# Design review: a minibinder against a halobacterial MazG domain protein

The starting design was a helical minibinder of 67 residues, which the prediction could not seat on its target with any confidence. That target was the NTP pyrophosphohydrolase MazG putative catalytic core domain-containing protein from Halobacteria.

Target sequence, possibly one domain of the protein: MVLVPSDADRSGDVADRREASSVVFDRWMGKASENIDEWGVQDEETLLLAMQEELGELTQAVLEARAEGGDPARIGDELDDLGALLLQFHEAREVTQLAE

Starting binder: LSAEEYDRFIDGYIRLLKSKAPDVFGDEEDPEIVELIEELRRVRSPEDYLRAKRKVIEVVRRRRREQ

Predicted starting complex, target first:
């Protein structure tokens, strides 16, 4: 899917804030920086394990929202946690390919 | 994202570069590498980051061709 919104970043349209990829990436970079502060820089295998754990958390958040009227905001929080790890993994892969 | 958060993320990226390509990024006295690191440390937006990364990639590829 193309990341660049179709220049829908208009000041008068609040709905476009939810679709802006640059805002999502900025939030994911912030969470990634927190991860690096807590864990340090991690290798690809460690990041994969962390992503597996976060996918489980996301799955549980979705099931709770469906079954018990859980908090839909938790789904977004877990998505952001997983997205931050994806970003970290992407950077590790990219640097590894540069070093080849 | 705050300046501190960008600094932490960028420090992580610099550590990755030094870990994976120490022959290129381990010499902080190399003027070209110094300038790249300084540009990376000035990153404050996703656009800044992408611009700096393109320069990193160009420098690494050029040095590989020179070997």
């Amino acid at each position: 899917m193309v990341l660049v919104p179709s220049d829908a970043d208009r000041s008068g349209d609040v709905a476009d804030r939810r679709e802006a990829s640059s805002v999502v990436f900025d939030r994911w970079m912030g969470k990634a920086s927190e991860n690096i502060d807590e864990w340090g820089v991690q290798d690809e295998e460690t990041l994969l394990l962390a992503m597996q754990e976060e996918l489980g958390e996301l799955t549980q958040a979705v099931l709770e929202a469906r079954a018990e009227g859980g908090d839909p905001a938790r789904i977004g929080d877990e998505l952001d946690d997983l997205g931050a790890l994806l970003l970290q993994f992407h950077e590790a892969r990219e640097v590894t390919q540069l070093a080849e | 994202l705050s300046a501190e958060e960008y600094d932490r993320f960028i420090d992580g990226y610099i550590r990755l570069l030094k870990s994976k390509a120490p022959d290129v990024f381990g010499d902080e006295e190399d003027p070209e590498i110094v300038e790249l690191i300084e540009e990376l440390r000035r990153v404050r937006s996703p656009e800044d980051y992408l611009r700096a990364k393109r320069k990193v990639i160009e420098v690494v590829r050029r040095r590989r061709r020179e070997q």

All structures and effects on binding here were computed, not measured. Each variant was compared with the parent sequence, meaning the best design up to that point.

## The binder's N-terminal region and helix 4

Once Y6K was introduced in helix 1, the design became a weaker binder in the prediction. Neither version had a reliable pose, so contacts could not explain the cost of trading an aromatic ring for a flexible, charged chain.

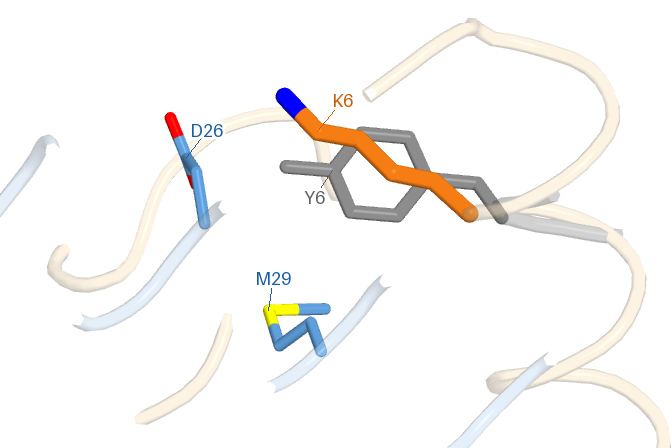
Y6K near target D26 and M29, with the old side chain in gray, the new one in orange and target residues in blue. In every panel, a dashed line is a polar contact in that particular model; the text goes by what most predictions agree on, which may be fewer bonds.

Following E5Q, also in helix 1, predicted binding was essentially unaltered. Removing the negative charge left the binder's placement uncertain, and the mutation was not kept.

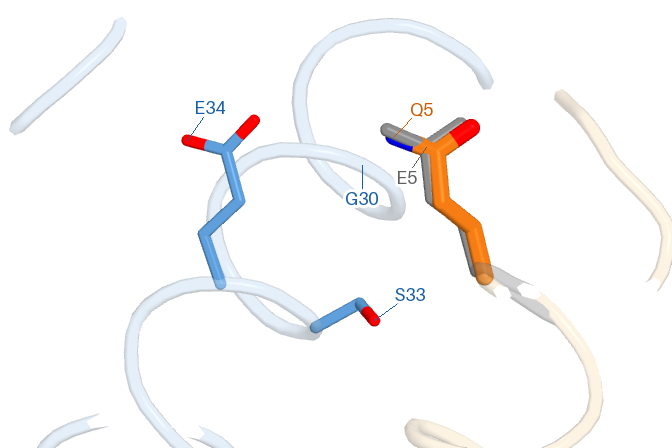
E5Q with target G30, S33 and E34.

The next variant paired E5G with Y49F in helix 4, and computed affinity was maintained. Removing the glutamate side chain and the tyrosine hydroxyl produced no dependable pose, and the parent sequence stood.

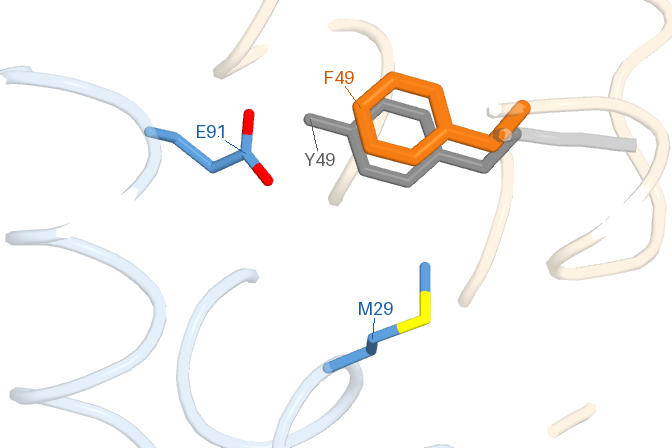
Y49F with target M29 and E91.

According to the prediction, the variant with E5Y and Y49R bound worse than the parent sequence. Its placement was again unreliable, and the loss could not be assigned to either mutation alone.

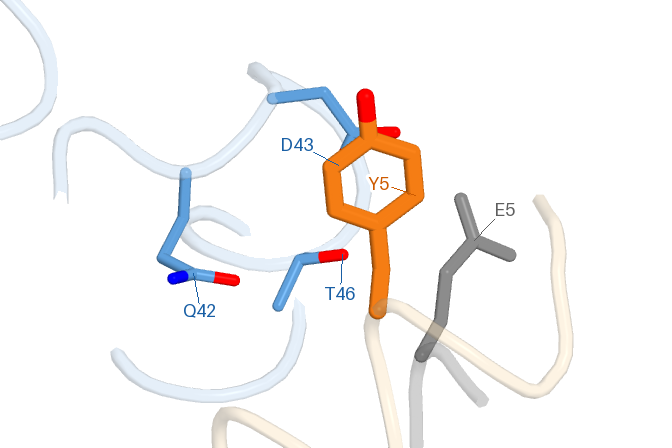
E5Y with target Q42, D43 and T46, the old binder laid onto the new pose.

## The N-terminus and the later turns of helix 1

Once L1M in the N-terminal loop and R15E in helix 1 were introduced, the design was predicted to be a far tighter binder. A credible pose emerged, in which binder M1 lay against target D26, M29 and G30 and made a backbone hydrogen bond to D26. Binder E15 rested on V41 in a target loop.

Flexible methionine may have fitted the target helix better than leucine, and removing an arginine may have eased the approach to the loop. The mutations were not tested separately, and both were carried forward.

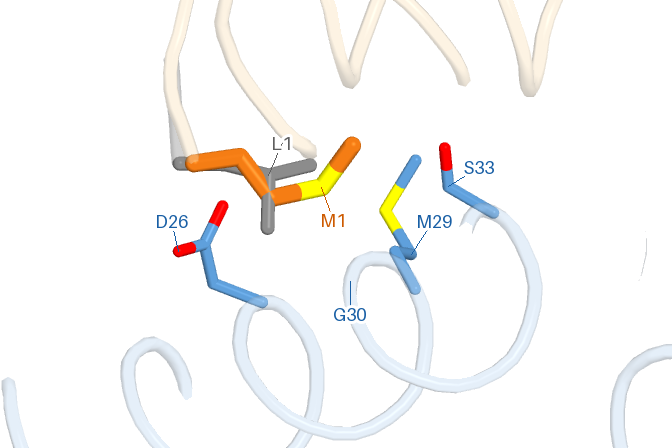
L1M with target D26, M29, G30 and S33.

Following L16Y in helix 1, modelled binding was sharply reduced. Binder L16 had nestled among target V41, E91, A92 and V95, whereas the tyrosine variant could no longer be placed reliably. This largely nonpolar site probably could not accommodate a bulky ring.

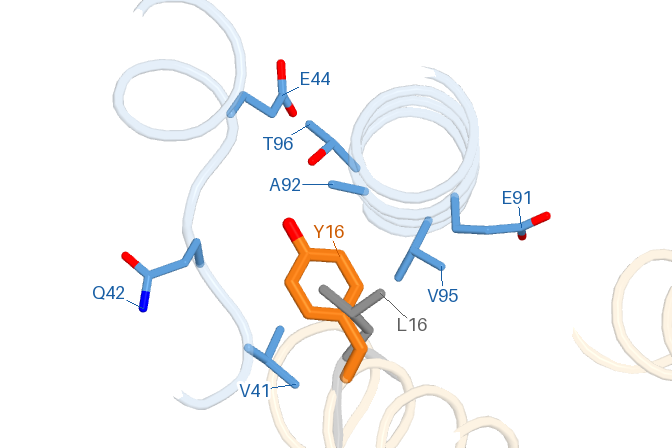
L16Y with target V41, E91, A92, V95 and their neighbours.

## Contacts from target F25 to V41

With P46S in helix 4, computed affinity held about level. Binder P46 had touched target F25, D26 and M29. Serine kept the F25 contact and hydrogen-bonded to D26, while binder M1 lost its backbone bond to that aspartate. The gains and losses may have cancelled, and proline was retained.

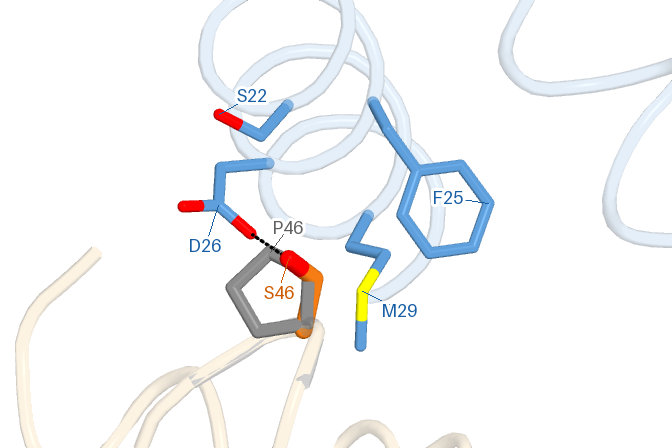
P46S with target S22, F25, D26 and M29.

According to the prediction, the R8I variant bound better than the parent sequence. Binder R8, in helix 1, had formed a salt bridge with target D37. Isoleucine instead spread across target S33, I36 and D37, although binder P46 drew away from target D26 and M29. Nonpolar packing around target I36 was plausibly worth more than a salt bridge competing with water. R8I was carried forward.

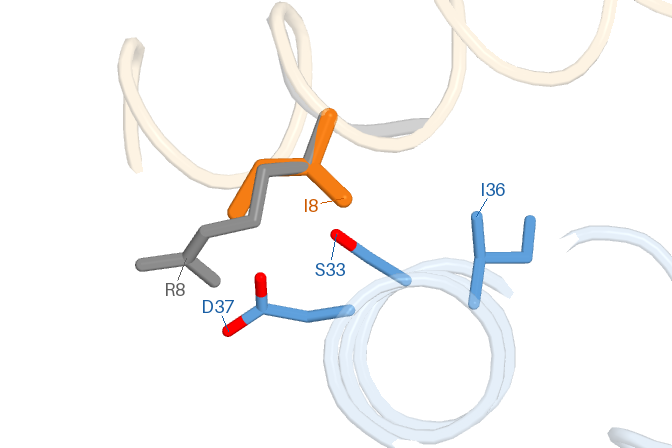
R8I with target S33, I36 and D37.

Once E15D was introduced, the binder was expected to hold the target more weakly. Aspartate kept the charge but only grazed target V41, where glutamate had packed. Being one methylene shorter, it probably lacked the reach.

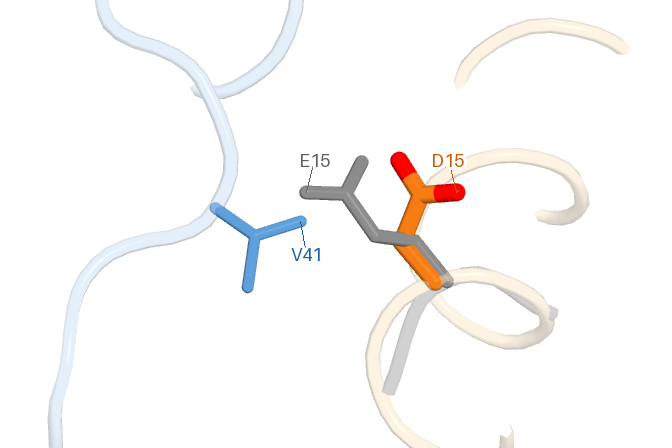
E15D with target V41.

## Along the target's C-terminal helix

Following Y49W in helix 4, predicted binding was enhanced. Tyrosine had leaned on target E91 and hydrogen-bonded to it, whereas tryptophan only brushed target M29 and E91, so the local contacts did not explain the gain.

Elsewhere, binder E5 met target S33, binder K20 gained packing and a hydrogen bond with target T96, and binder F9 left target L87. The benefit may have come from this resettling of helix 1. Y49W joined the parent sequence.

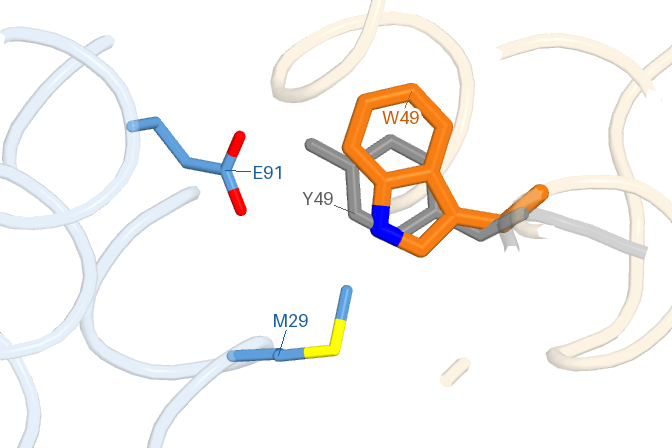
Y49W with target M29 and E91.

The next mutation was A21I, in the loop after helix 1, and computed affinity improved. Alanine had scarcely reached target A99, while isoleucine lay against target V95, L98 and A99. Covering this hydrophobic patch apparently outweighed the contacts lost between binder L16 and target E91 and between binder R64 and target A99. A21I was kept.

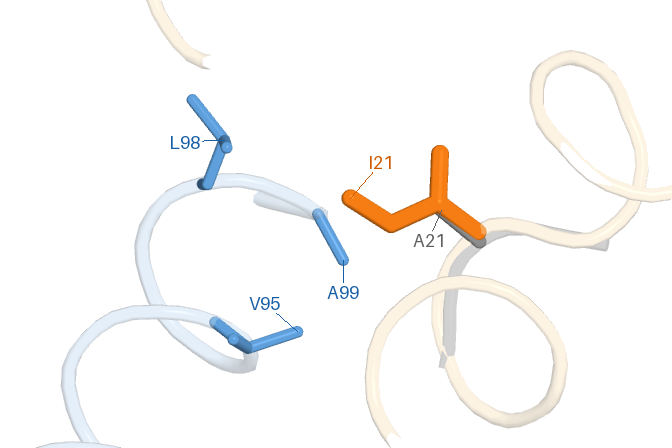
A21I with target V95, L98 and A99.

## Binder helix 1 and its flanking loops

According to the prediction, the D11N variant bound about as well as the parent sequence. Neither side chain made lasting contact with the target, which probably explained the tolerance. Binder I21 lost its contact with target V95 at no evident cost. D11 was retained.

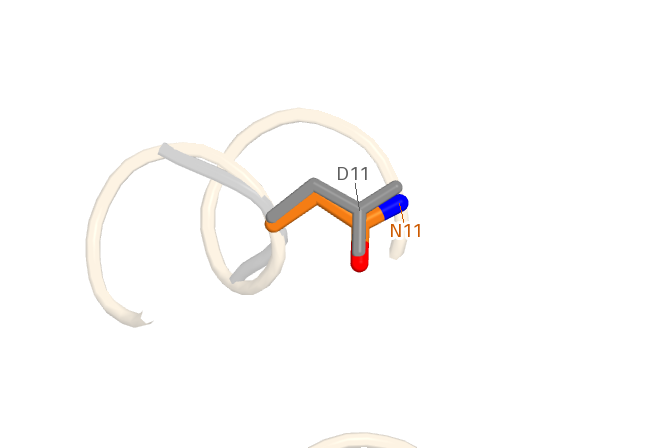
D11N, with no target residue near enough to be drawn.

Once I21F was introduced, the design became a weaker binder in the model. Phenylalanine kept target L98 and A99 but missed V95, and binder K20 lost its hydrogen bond to target T96. New contacts from binder M1, L16 and K20 to target D26, E91 and A99, respectively, did not compensate. The flat ring may have fitted the patch less well than a branched chain, since losing the V95 contact had been harmless in D11N.

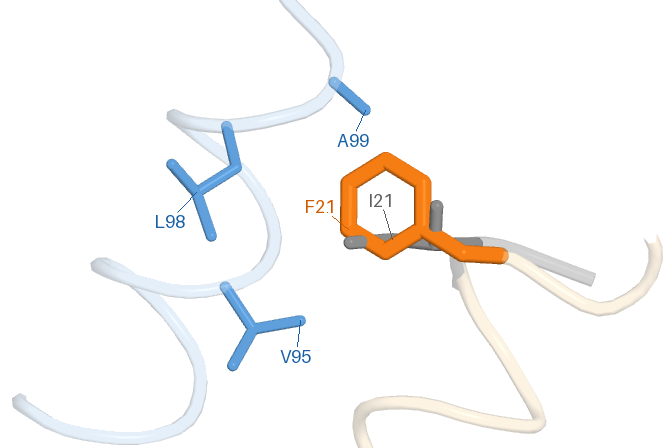
I21F with target V95, L98 and A99.

Following K20F at the end of helix 1, predicted binding was greatly reduced. Lysine had lain along target V95 and T96 and hydrogen-bonded to T96. Phenylalanine touched only V95, which binder I21 no longer reached. A bulky ring with no polar group probably suited the threonine's surroundings poorly.

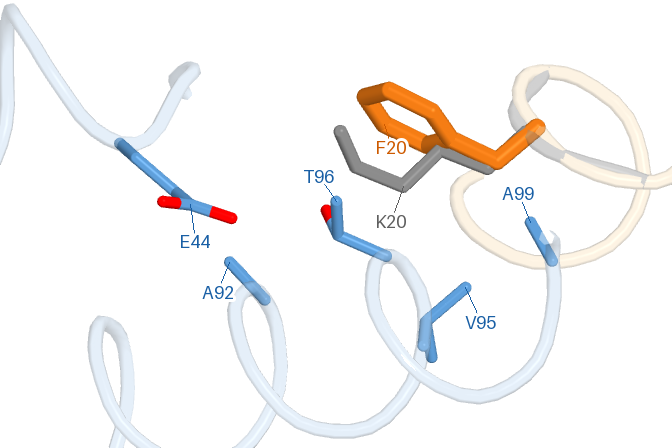
K20F with target E44, A92, V95, T96 and A99.

With L16F, computed affinity worsened greatly. The ring kept leucine's contacts with target V41, A92 and V95 and extended to the polar Q42 and D43. However, binder K20 lost its hold on target T96, and binder I21 left target V95. Together with L16Y, this suggested that an aromatic ring here crowded the site and displaced its neighbours.

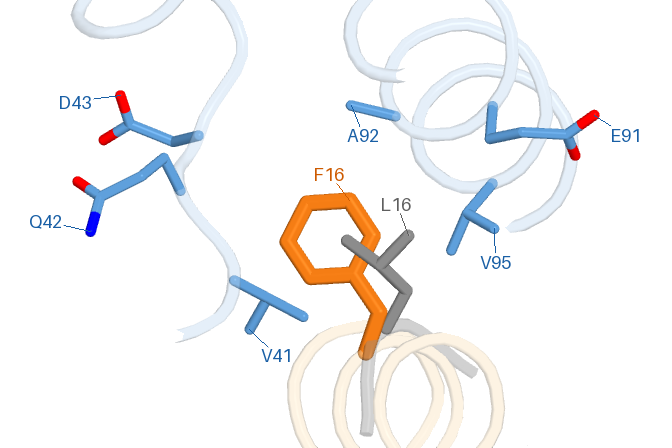
L16F with target V41, Q42, D43, E91, A92 and V95.

According to the prediction, the M1I variant bound worse than the parent sequence. Methionine had covered target M29 and G30 and made a backbone hydrogen bond to D26. Isoleucine touched D26 and M29 but lost G30 and the bond, while binder Y6 gained target M29 and binder I21 lost target V95. Because P46S had shed the same bond without penalty, the fit of the unbranched chain seemed the likelier explanation.

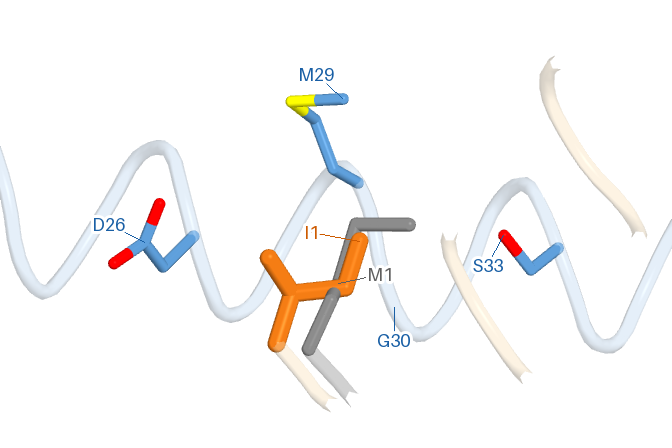
M1I with target D26, M29, G30 and S33.

Once K20H was introduced, the binder was predicted to be neither tighter nor weaker. Histidine stayed against target V95 and T96 without lysine's hydrogen bond, while binder L16 regained target E91 and binder I21 lost target V95. Set beside K20F, this suggested that a polar side chain in contact with T96 mattered more than the bond itself. Lysine was retained.

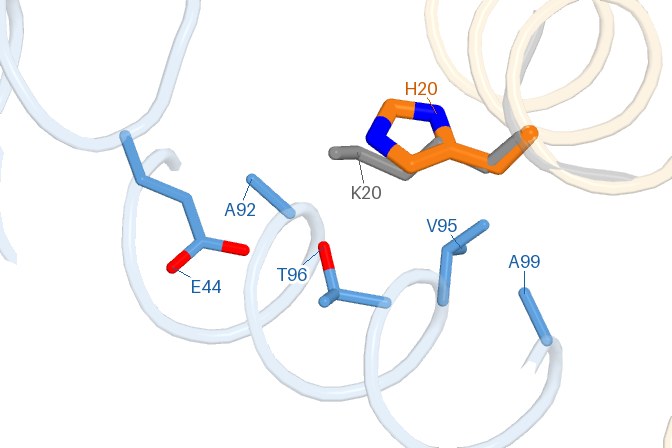
K20H with target E44, A92, V95, T96 and A99.

## The whole interface

The best design carried L1M, R8I, R15E, A21I and Y49W. It had a confidently modelled interface and was predicted to bind far better than the starting design.

Final binder: MSAEEYDIFIDGYIELLKSKIPDVFGDEEDPEIVELIEELRRVRSPEDWLRAKRKVIEVVRRRRREQ

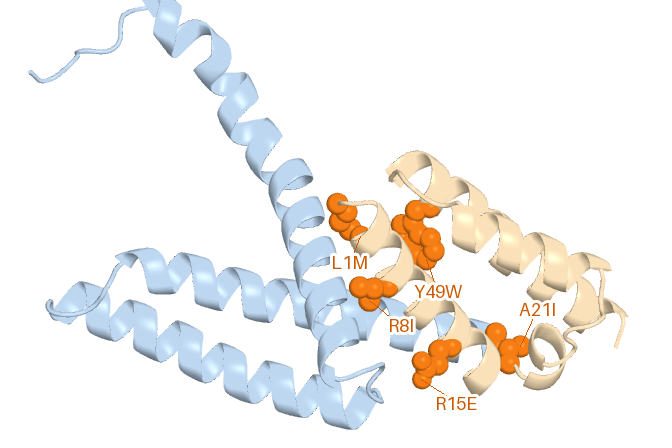
The final complex, with the target in pale blue, the binder in pale orange and side chains that differ from the start as orange spheres.

Helix 1 carried much of the interface. Among the unchanged binder residues, E5 contacted target S33, though it sat near the like-charged E34. Binder F9 lay on target M29 and A32, and binder Y13 and L17 on target V95. From helix 4, binder K53 formed salt bridges with target E91 and E94, while binder I57 and V60 covered target L98. Of these positions, only 5 was varied, and only before a reliable pose emerged.

The predictions favored well-fitted aliphatic side chains on the binder: methionine at 1 against target M29 and G30, isoleucine at 8 beside target I36, leucine at 16 between target V41, A92 and V95, and isoleucine at 21 over target V95, L98 and A99. They also favored glutamate's reach at 15, lysine or histidine at 20 beside target T96, and tryptophan at 49, for less clear reasons. They argued against isoleucine at 1, a shorter acid at 15 and phenylalanine at 21, and most strongly against phenylalanine at 20 or an aromatic ring at 16.